# Designing a minibinder against proteic killer suppression protein

The target is proteic killer suppression protein.

Target sequence: MIISITHKGLRQFWENDDPSLLPTAYIEKIRRILYLLNHQSPLRELQLLRRYRLHRLTGNLEDYWSLHITPNYRIIFRIVDDDVHLVNFLDYHNKKSKL

Starting binder sequence: NPGVETVEEIVEDAEVIIEGFRGEAKDILFEALRRAREGSISDEEIKRAVEEAEKERSSPAAKYKLIYRMLIQIARRQ

The predicted pose of the binder on its target:
Amino acid sequence: MIISITHKGLRQFWENDDPSLLPTAYIEKIRRILYLLNHQSPLRELQLLRRYRLHRLTGNLEDYWSLHITPNYRIIFRIVDDDVHLVNFLDYHNKKSKL
Amino acid sequence: NPGVETVEEIVEDAEVIIEGFRGEAKDILFEALRRAREGSISDEEIKRAVEEAEKERSSPAAKYKLIYRMLIQIARRQ
Repeated sequence: MIISITHKGLRQFWENDDPSLLPTAYIEKIRRILYLLNHQSPLRELQLLRRYRLHRLTGNLEDYWSLHITPNYRIIFRIVDDDVHLVNFLDYHNKKSKL
Repeated sequence: NPGVETVEEIVEDAEVIIEGFRGEAKDILFEALRRAREGSISDEEIKRAVEEAEKERSSPAAKYKLIYRMLIQIARRQ
């Protein structure tokens, strides 16, 4: 279950169906990811979606998981007992390092 | 332009999601997916298929809405 969302654009999309702060071309994929994160066993189905490249992060983002939307767009989150926290949307466009 | 995802990617995701349903609901949804991939199902037929699958109540209501949206996307892109 999704417990908290730190990204303003994701939060207004999840709570109010307002996609205006998210990339339009990927709205349906983002919606699908949010629905799956809000499932009772979010990692189970996400692990089967191989193209989403679910993996743990390291360094200053340790304890986070990452999902690919595109090479430059990611959704990251923490998870405790199937509860999903601190859901964030990252844009690595023009960044030198990626997670 | 519709989304940047390919139809094949949406189908792969739909297969994973439908596999999580149980009993007759799973069978109904896989048949609707097969027809959506072939372009042999209308939006109204998809709606009726999802409503029929939902009678079993084997999954949360939000998951039926998700698969409905995905089947529509697949069918319209054929």

Every structure and effect described here is a prediction, and none rests on a binding measurement.

## Around the target's R32 and Y35

The first mutant carries L66I, in the binder's helix 4, where the leucine packs against the target's R32 and Y35. The mutation is predicted to strengthen binding. Isoleucine keeps both partners and also reaches the target's L36, so its branching probably fits this surface more closely while remaining hydrophobic. This mutant becomes the working design, the best so far and the basis for further mutations.

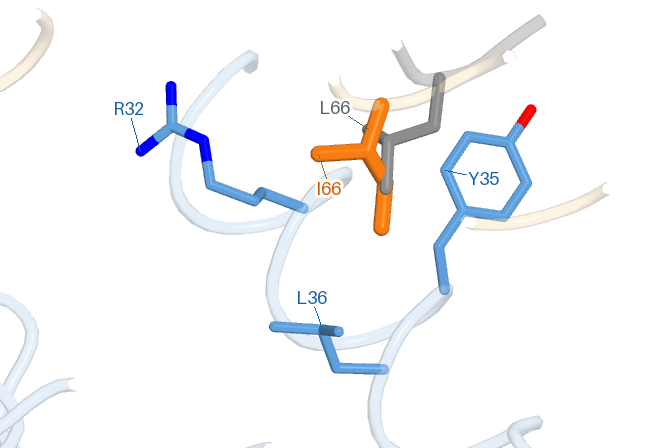
L66I beside the target's R32, Y35 and L36, with the old side chain in gray, the new one in orange and target residues in blue. Each close-up shows one of several predicted models, with close polar atoms joined by dashes; the description keeps to bonds found in a majority of the models.

Next, E5R and E12D are made together. E5, in the binder's N-terminal loop, lies against the target's K29 and forms a salt bridge with its R32, while E12, in helix 1, pairs with the target's R51. The calculation strongly disfavors this mutant and finds no reliable binding pose. Arginine would bring positive charge to a positive patch, and the shorter aspartate may struggle to reach R51, but the two effects cannot be separated.

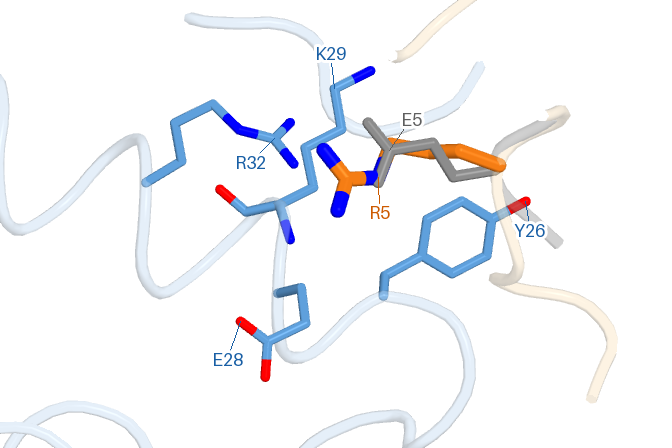
E5R laid onto the earlier design's pose, near the target's Y26, E28, K29 and R32.

G20R adds a long side chain where the binder's glycine has no steady contact with the target. The result is a better predicted binder. The arginine rests against the target's Y35 and H39, hydrogen-bonds to the backbone of L36 and forms a salt bridge with E45, which the binder's V16 now also touches. Its length and charge appear to recruit an unused, partly acidic edge of the site. G20R joins L66I in the working design.

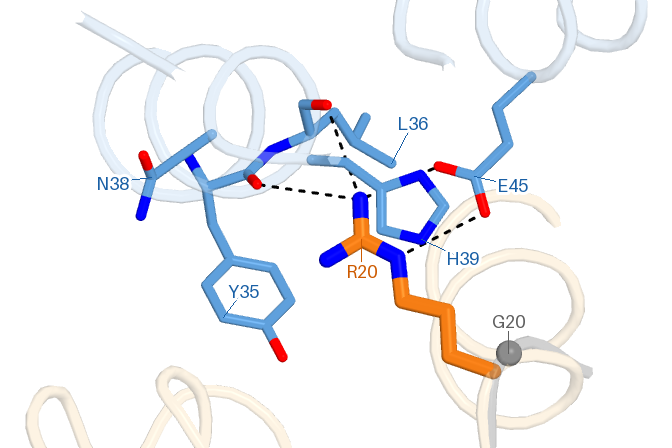
G20R with the target's Y35, L36, H39 and E45, the old binder laid onto the new pose.

## The periphery and position 17

D43E lengthens an acidic side chain in the binder's helix 3 that makes no lasting contact with the target. It is predicted to weaken binding and is set aside. The glutamate finds no partner either, but elsewhere the binder's A61 loses its packing on the target's Y35, and the binder's Y64 loses the target's W14. The effect seems indirect, and the contacts do not reveal its cause.

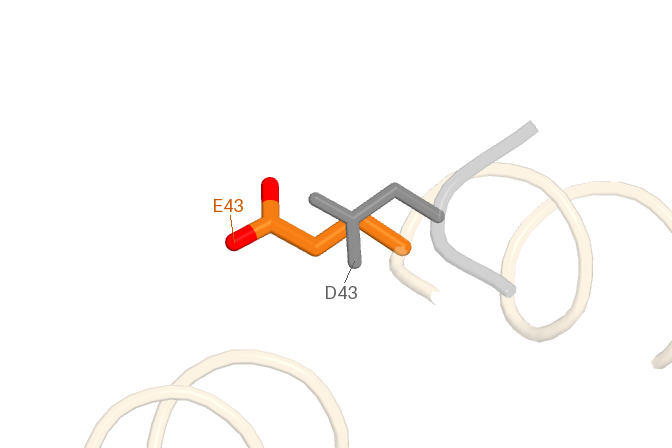
D43E, with no target residue close enough to be drawn.

Another mutant combines G3L with I17Y. The binder's G3, in the N-terminal loop, only grazes the target's A25 and Y26, whereas I17, in helix 1, packs against the target's Y35 and L36. This is a far poorer predicted binder, with no dependable pose. Tyrosine may be too large for the space isoleucine fills, or leucine may restrict a loop that needs glycine's flexibility. Neither mutation is kept.

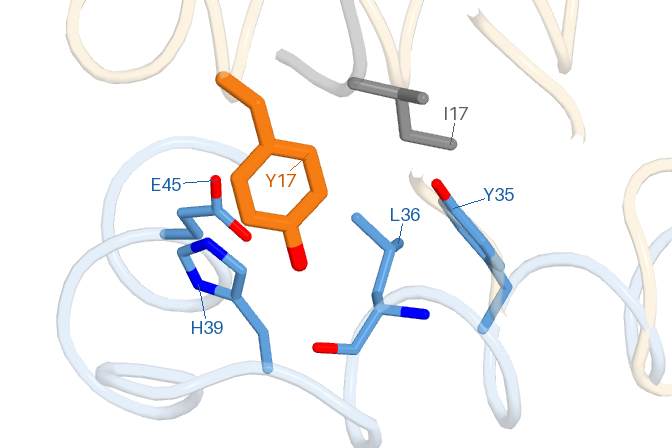
I17Y laid onto the earlier design's pose, among the target's Y35, L36, H39 and E45.

I72K places a charge at a helix 4 position of the binder that has no consistent target contact. Predicted binding is essentially unchanged. The lysine also stays clear of the target, which probably explains why so different a side chain is tolerated. The working design retains I72.

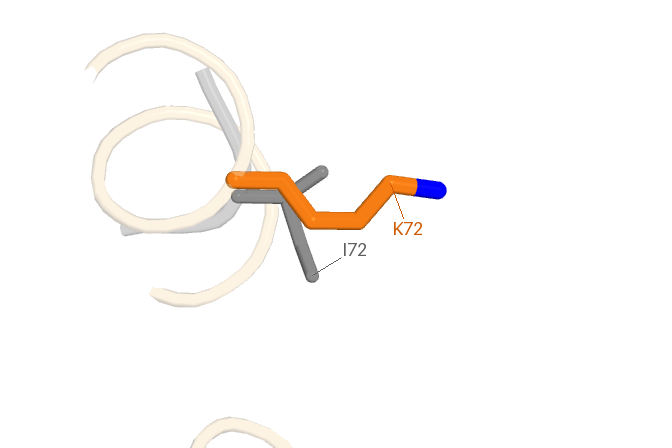
I72K, with no target residue near enough to appear.

G3D changes only the binder glycine that brushes the target's A25 and Y26. The calculation disfavors it. The aspartate gains a backbone hydrogen bond with the target's Y26, and the pose shifts. The binder's E9 forms a salt bridge with the target's R51, while binder residues D13, V16 and I17 lose packing on the target's R32, E45 and Y35, respectively. D13 and V16 pick up the target's L49 and L48. These exchanges offer no clear explanation, but they show that a new hydrogen bond need not improve a design. G3 stays.

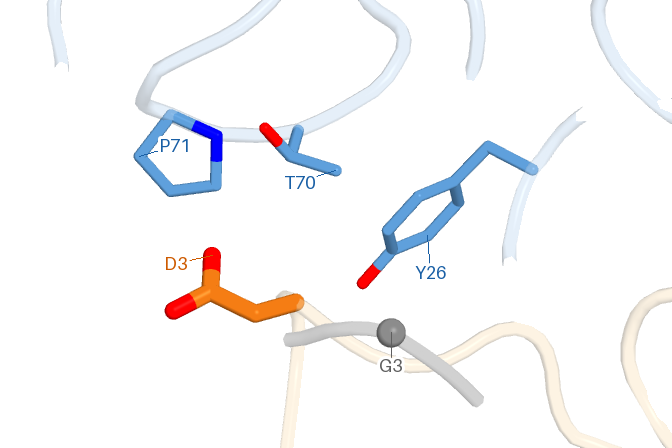
G3D near the target's Y26, T70 and P71, the old binder laid onto the new pose.

## Helix 1 and the start of helix 4

E12R reverses the charge of the binder glutamate that forms a salt bridge with the target's R51. Binding is predicted to weaken. The arginine has no steady partner, and the pose shifts much as it does with G3D, also bringing the binder's R20 near the like charge of the target's R44. Replacing attraction to R51 with repulsion is the likely cost, and E12 is retained.

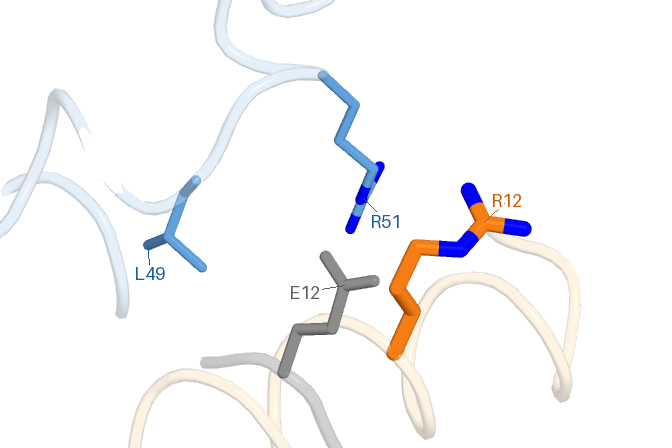
E12R beside the target's L49 and R51.

D13Q alters a well-connected residue in helix 1. The binder's aspartate forms salt bridges with the target's R32 and R51, hydrogen-bonds to Y52 and packs against R32 and Y52. The mutant is strongly disfavored by the calculation, which cannot place it on the target with confidence. Glutamine can form hydrogen bonds, but it is longer and neutral, suggesting that the space between these arginines calls for a compact negative charge. D13 remains.

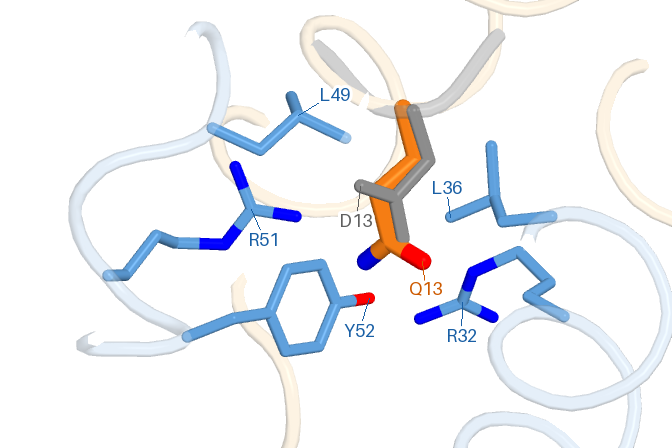
D13Q laid onto the earlier design's pose, among the target's R32, L36, L49, R51 and Y52.

A61W puts the largest side chain in place of a small one in the binder's helix 4. The alanine lies against the target's Y35 and shares a backbone hydrogen bond with it. Tryptophan is predicted to weaken binding greatly, and no convincing pose emerges. A backbone contact requires close approach, which the bulky ring probably prevents. The alanine is kept.

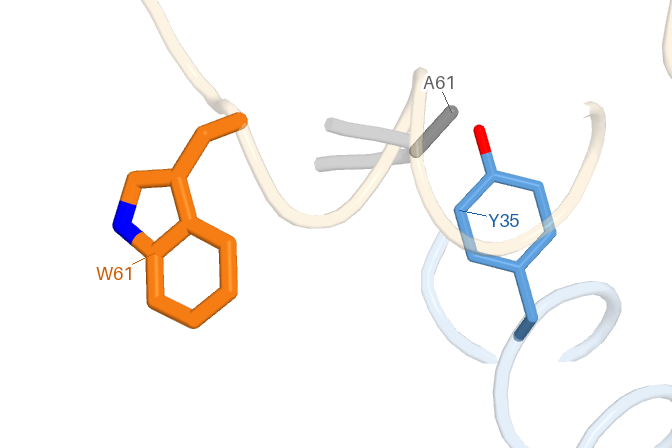
A61W laid onto the earlier design's pose, next to the target's Y35.

V16M exchanges one hydrophobic residue for another in helix 1, where the binder's valine touches the target's E45 and L49. It yields a much poorer predicted binder and is dropped. Methionine holds only L49, and the pose shifts. The binder's I17 loses the target's Y35 and L36, and its R20 loses Y35 too. The longer side chain may push the helix out of a position that compact valine allows.

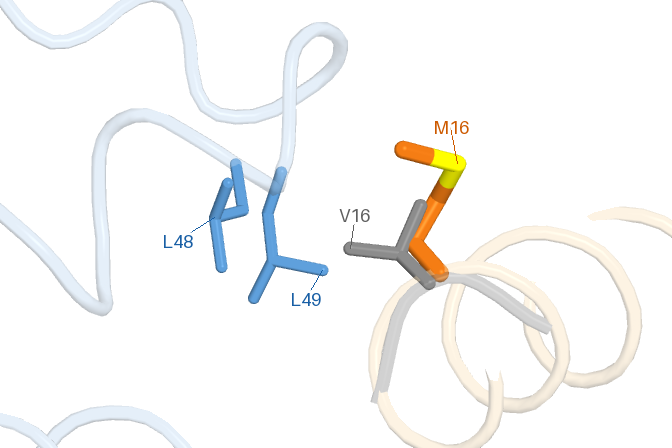
V16M with the target's L48 and L49, the old binder laid onto the new pose.

D13Y puts an aromatic ring in place of the binder aspartate that links the target's R32, R51 and Y52. The calculation disfavors it heavily, so it is not adopted. Tyrosine packs only on the target's L49. In the shifted pose, the binder's E9 loses its backbone hydrogen bond with the target's R51, and I17 and R20 lose packing as well. A new hydrogen bond from the binder's Q73 to the target's R32 evidently does not compensate. As with glutamine, lost charge and added size are the likely causes.

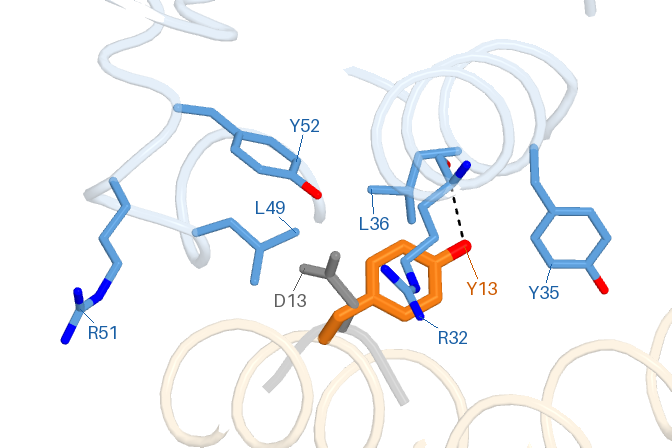
D13Y among the target's R32, Y35, L36, L49, R51 and Y52.

## The ends of helix 1 and the loops

E9F is paired with P60E. The binder's E9, in helix 1, packs on the target's R51 and shares a backbone hydrogen bond with it. Its P60, in the loop before helix 4, rests on the target's Y35. Together the mutations are predicted to weaken binding sharply, and both are discarded. Phenylalanine preserves the R51 contacts, but E60 has no steady partner. The binder's K63 meets Y35 as A61 leaves it, and its Y64 loses the target's W14. Either the lost acid near R51 or the lost proline packing could be responsible.

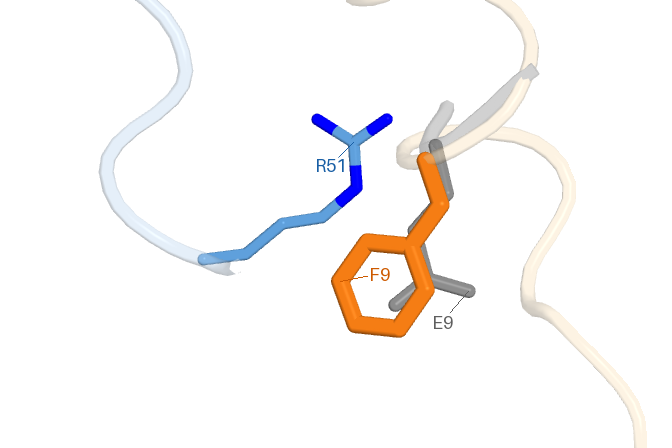
E9F beside the target's R51.

E9L changes the same binder glutamate, with its packing and backbone hydrogen bond to the target's R51, on its own. This too is a far poorer predicted binder. Leucine still touches R51, but the hydrogen bond disappears and the pose shifts. Both hydrophobic replacements remove a negative charge from a positive neighborhood, which suggests that packing alone is insufficient here. The working design keeps E9.

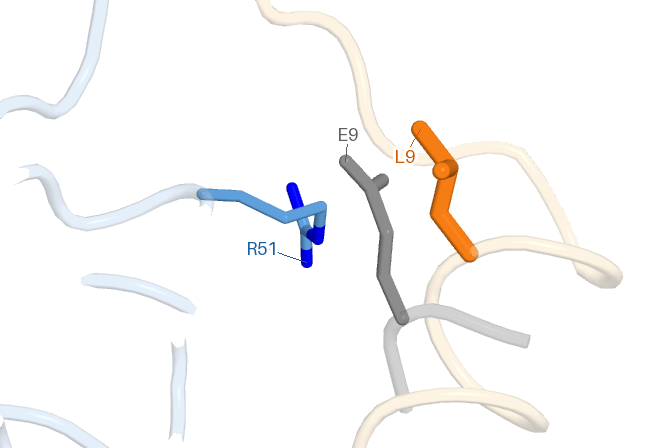
E9L beside the target's R51.

V4G and F21L together reduce the size of two binder loop residues, neither in steady contact with the target. The calculation favors this mutant. G4 forms a backbone hydrogen bond with the target's Y26, as does the binder's N1, while L21 has no steady partner. The pose shifts, the binder's E5 settles against Y26, and its E9 gains a salt bridge with the target's R51. Glycine may help the loop approach Y26, although neither mutation is tested alone.

Binder residues D13, V16 and I17 give up the same packing that they lose with G3D, E12R and E9L, so those losses alone cannot explain the earlier outcomes. Both mutations enter the working design.

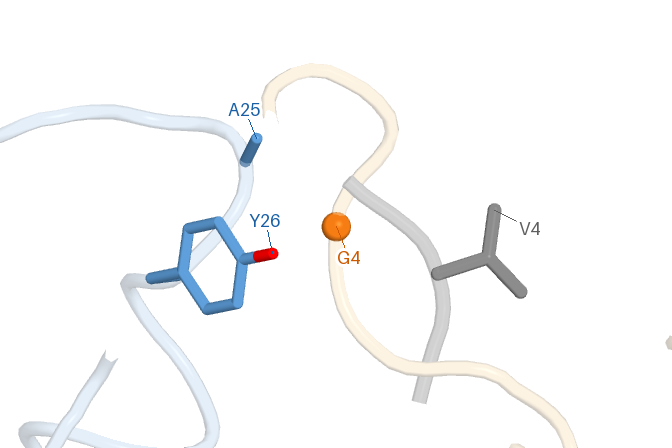
V4G near the target's A25 and Y26.

E5K and R20D reverse two of the binder's charges. E5 now lies against the target's Y26 and K29 and pairs with R32. R20 packs on the target's L48 and forms a salt bridge with E45, despite the nearby positive R44. Predicted binding is far weaker, with no trustworthy pose, and the mutant is rejected. Each mutation would turn a salt bridge into a meeting of like charges, though their separate costs are unknown.

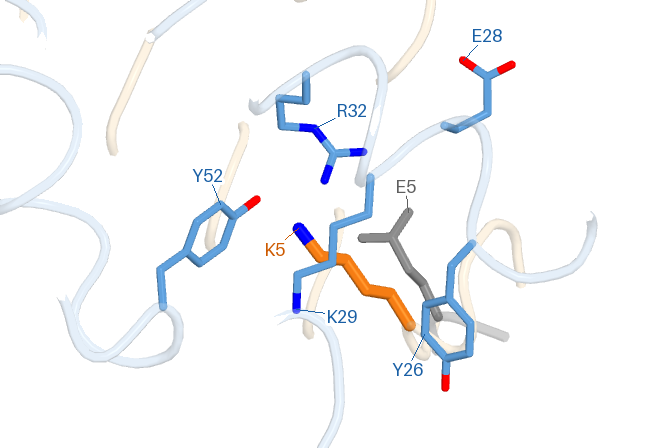
E5K laid onto the earlier design's pose, near the target's Y26, E28, K29, R32 and Y52.

## The interface as a whole

The best design carries V4G, G20R, F21L and L66I. It is a far better predicted binder than the starting design, and its interface is modelled with confidence.

Final binder sequence: NPGGETVEEIVEDAEVIIERLRGEAKDILFEALRRAREGSISDEEIKRAVEEAEKERSSPAAKYKIIYRMLIQIARRQ

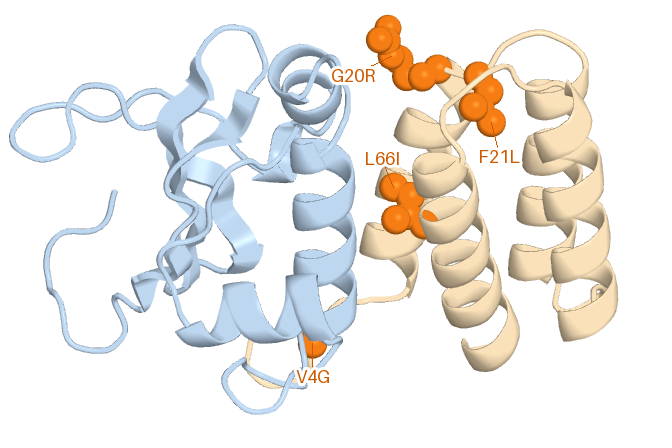
The final complex, with the target in pale blue, the binder in pale orange and side chains that differ from the start as orange spheres.

The predictions favor an acidic binder face against the target's K29, R32 and R51. D13 sits at its center, bridging both arginines and hydrogen-bonding to the target's Y52, with E5, E9 and E12 alongside. The evidence is direct for positions 9, 12 and 13, while position 5 is only mutated in pairs. Toward the target's E45, a long positive side chain is favored at binder position 20.

Compact hydrophobic residues appear to suit the rest: the binder's V16 against the target's L48 and L49, I17 against R32, and I66 against R32, Y35 and L36. A flexible N-terminal loop seems to help the backbone reach the target's Y26. Helix 4 also supplies K63 to the target's E45, K65 to Y35, M70 to R32, and R69 and Q73 to E28, although these positions are untested.

The predictions argue against neutralizing or reversing the binder's acidic face, adding bulk at positions 16 and 61, and possibly enlarging position 17 or replacing G3. Even positions away from the target call for care, since I72K is tolerated whereas D43E is predicted to weaken binding.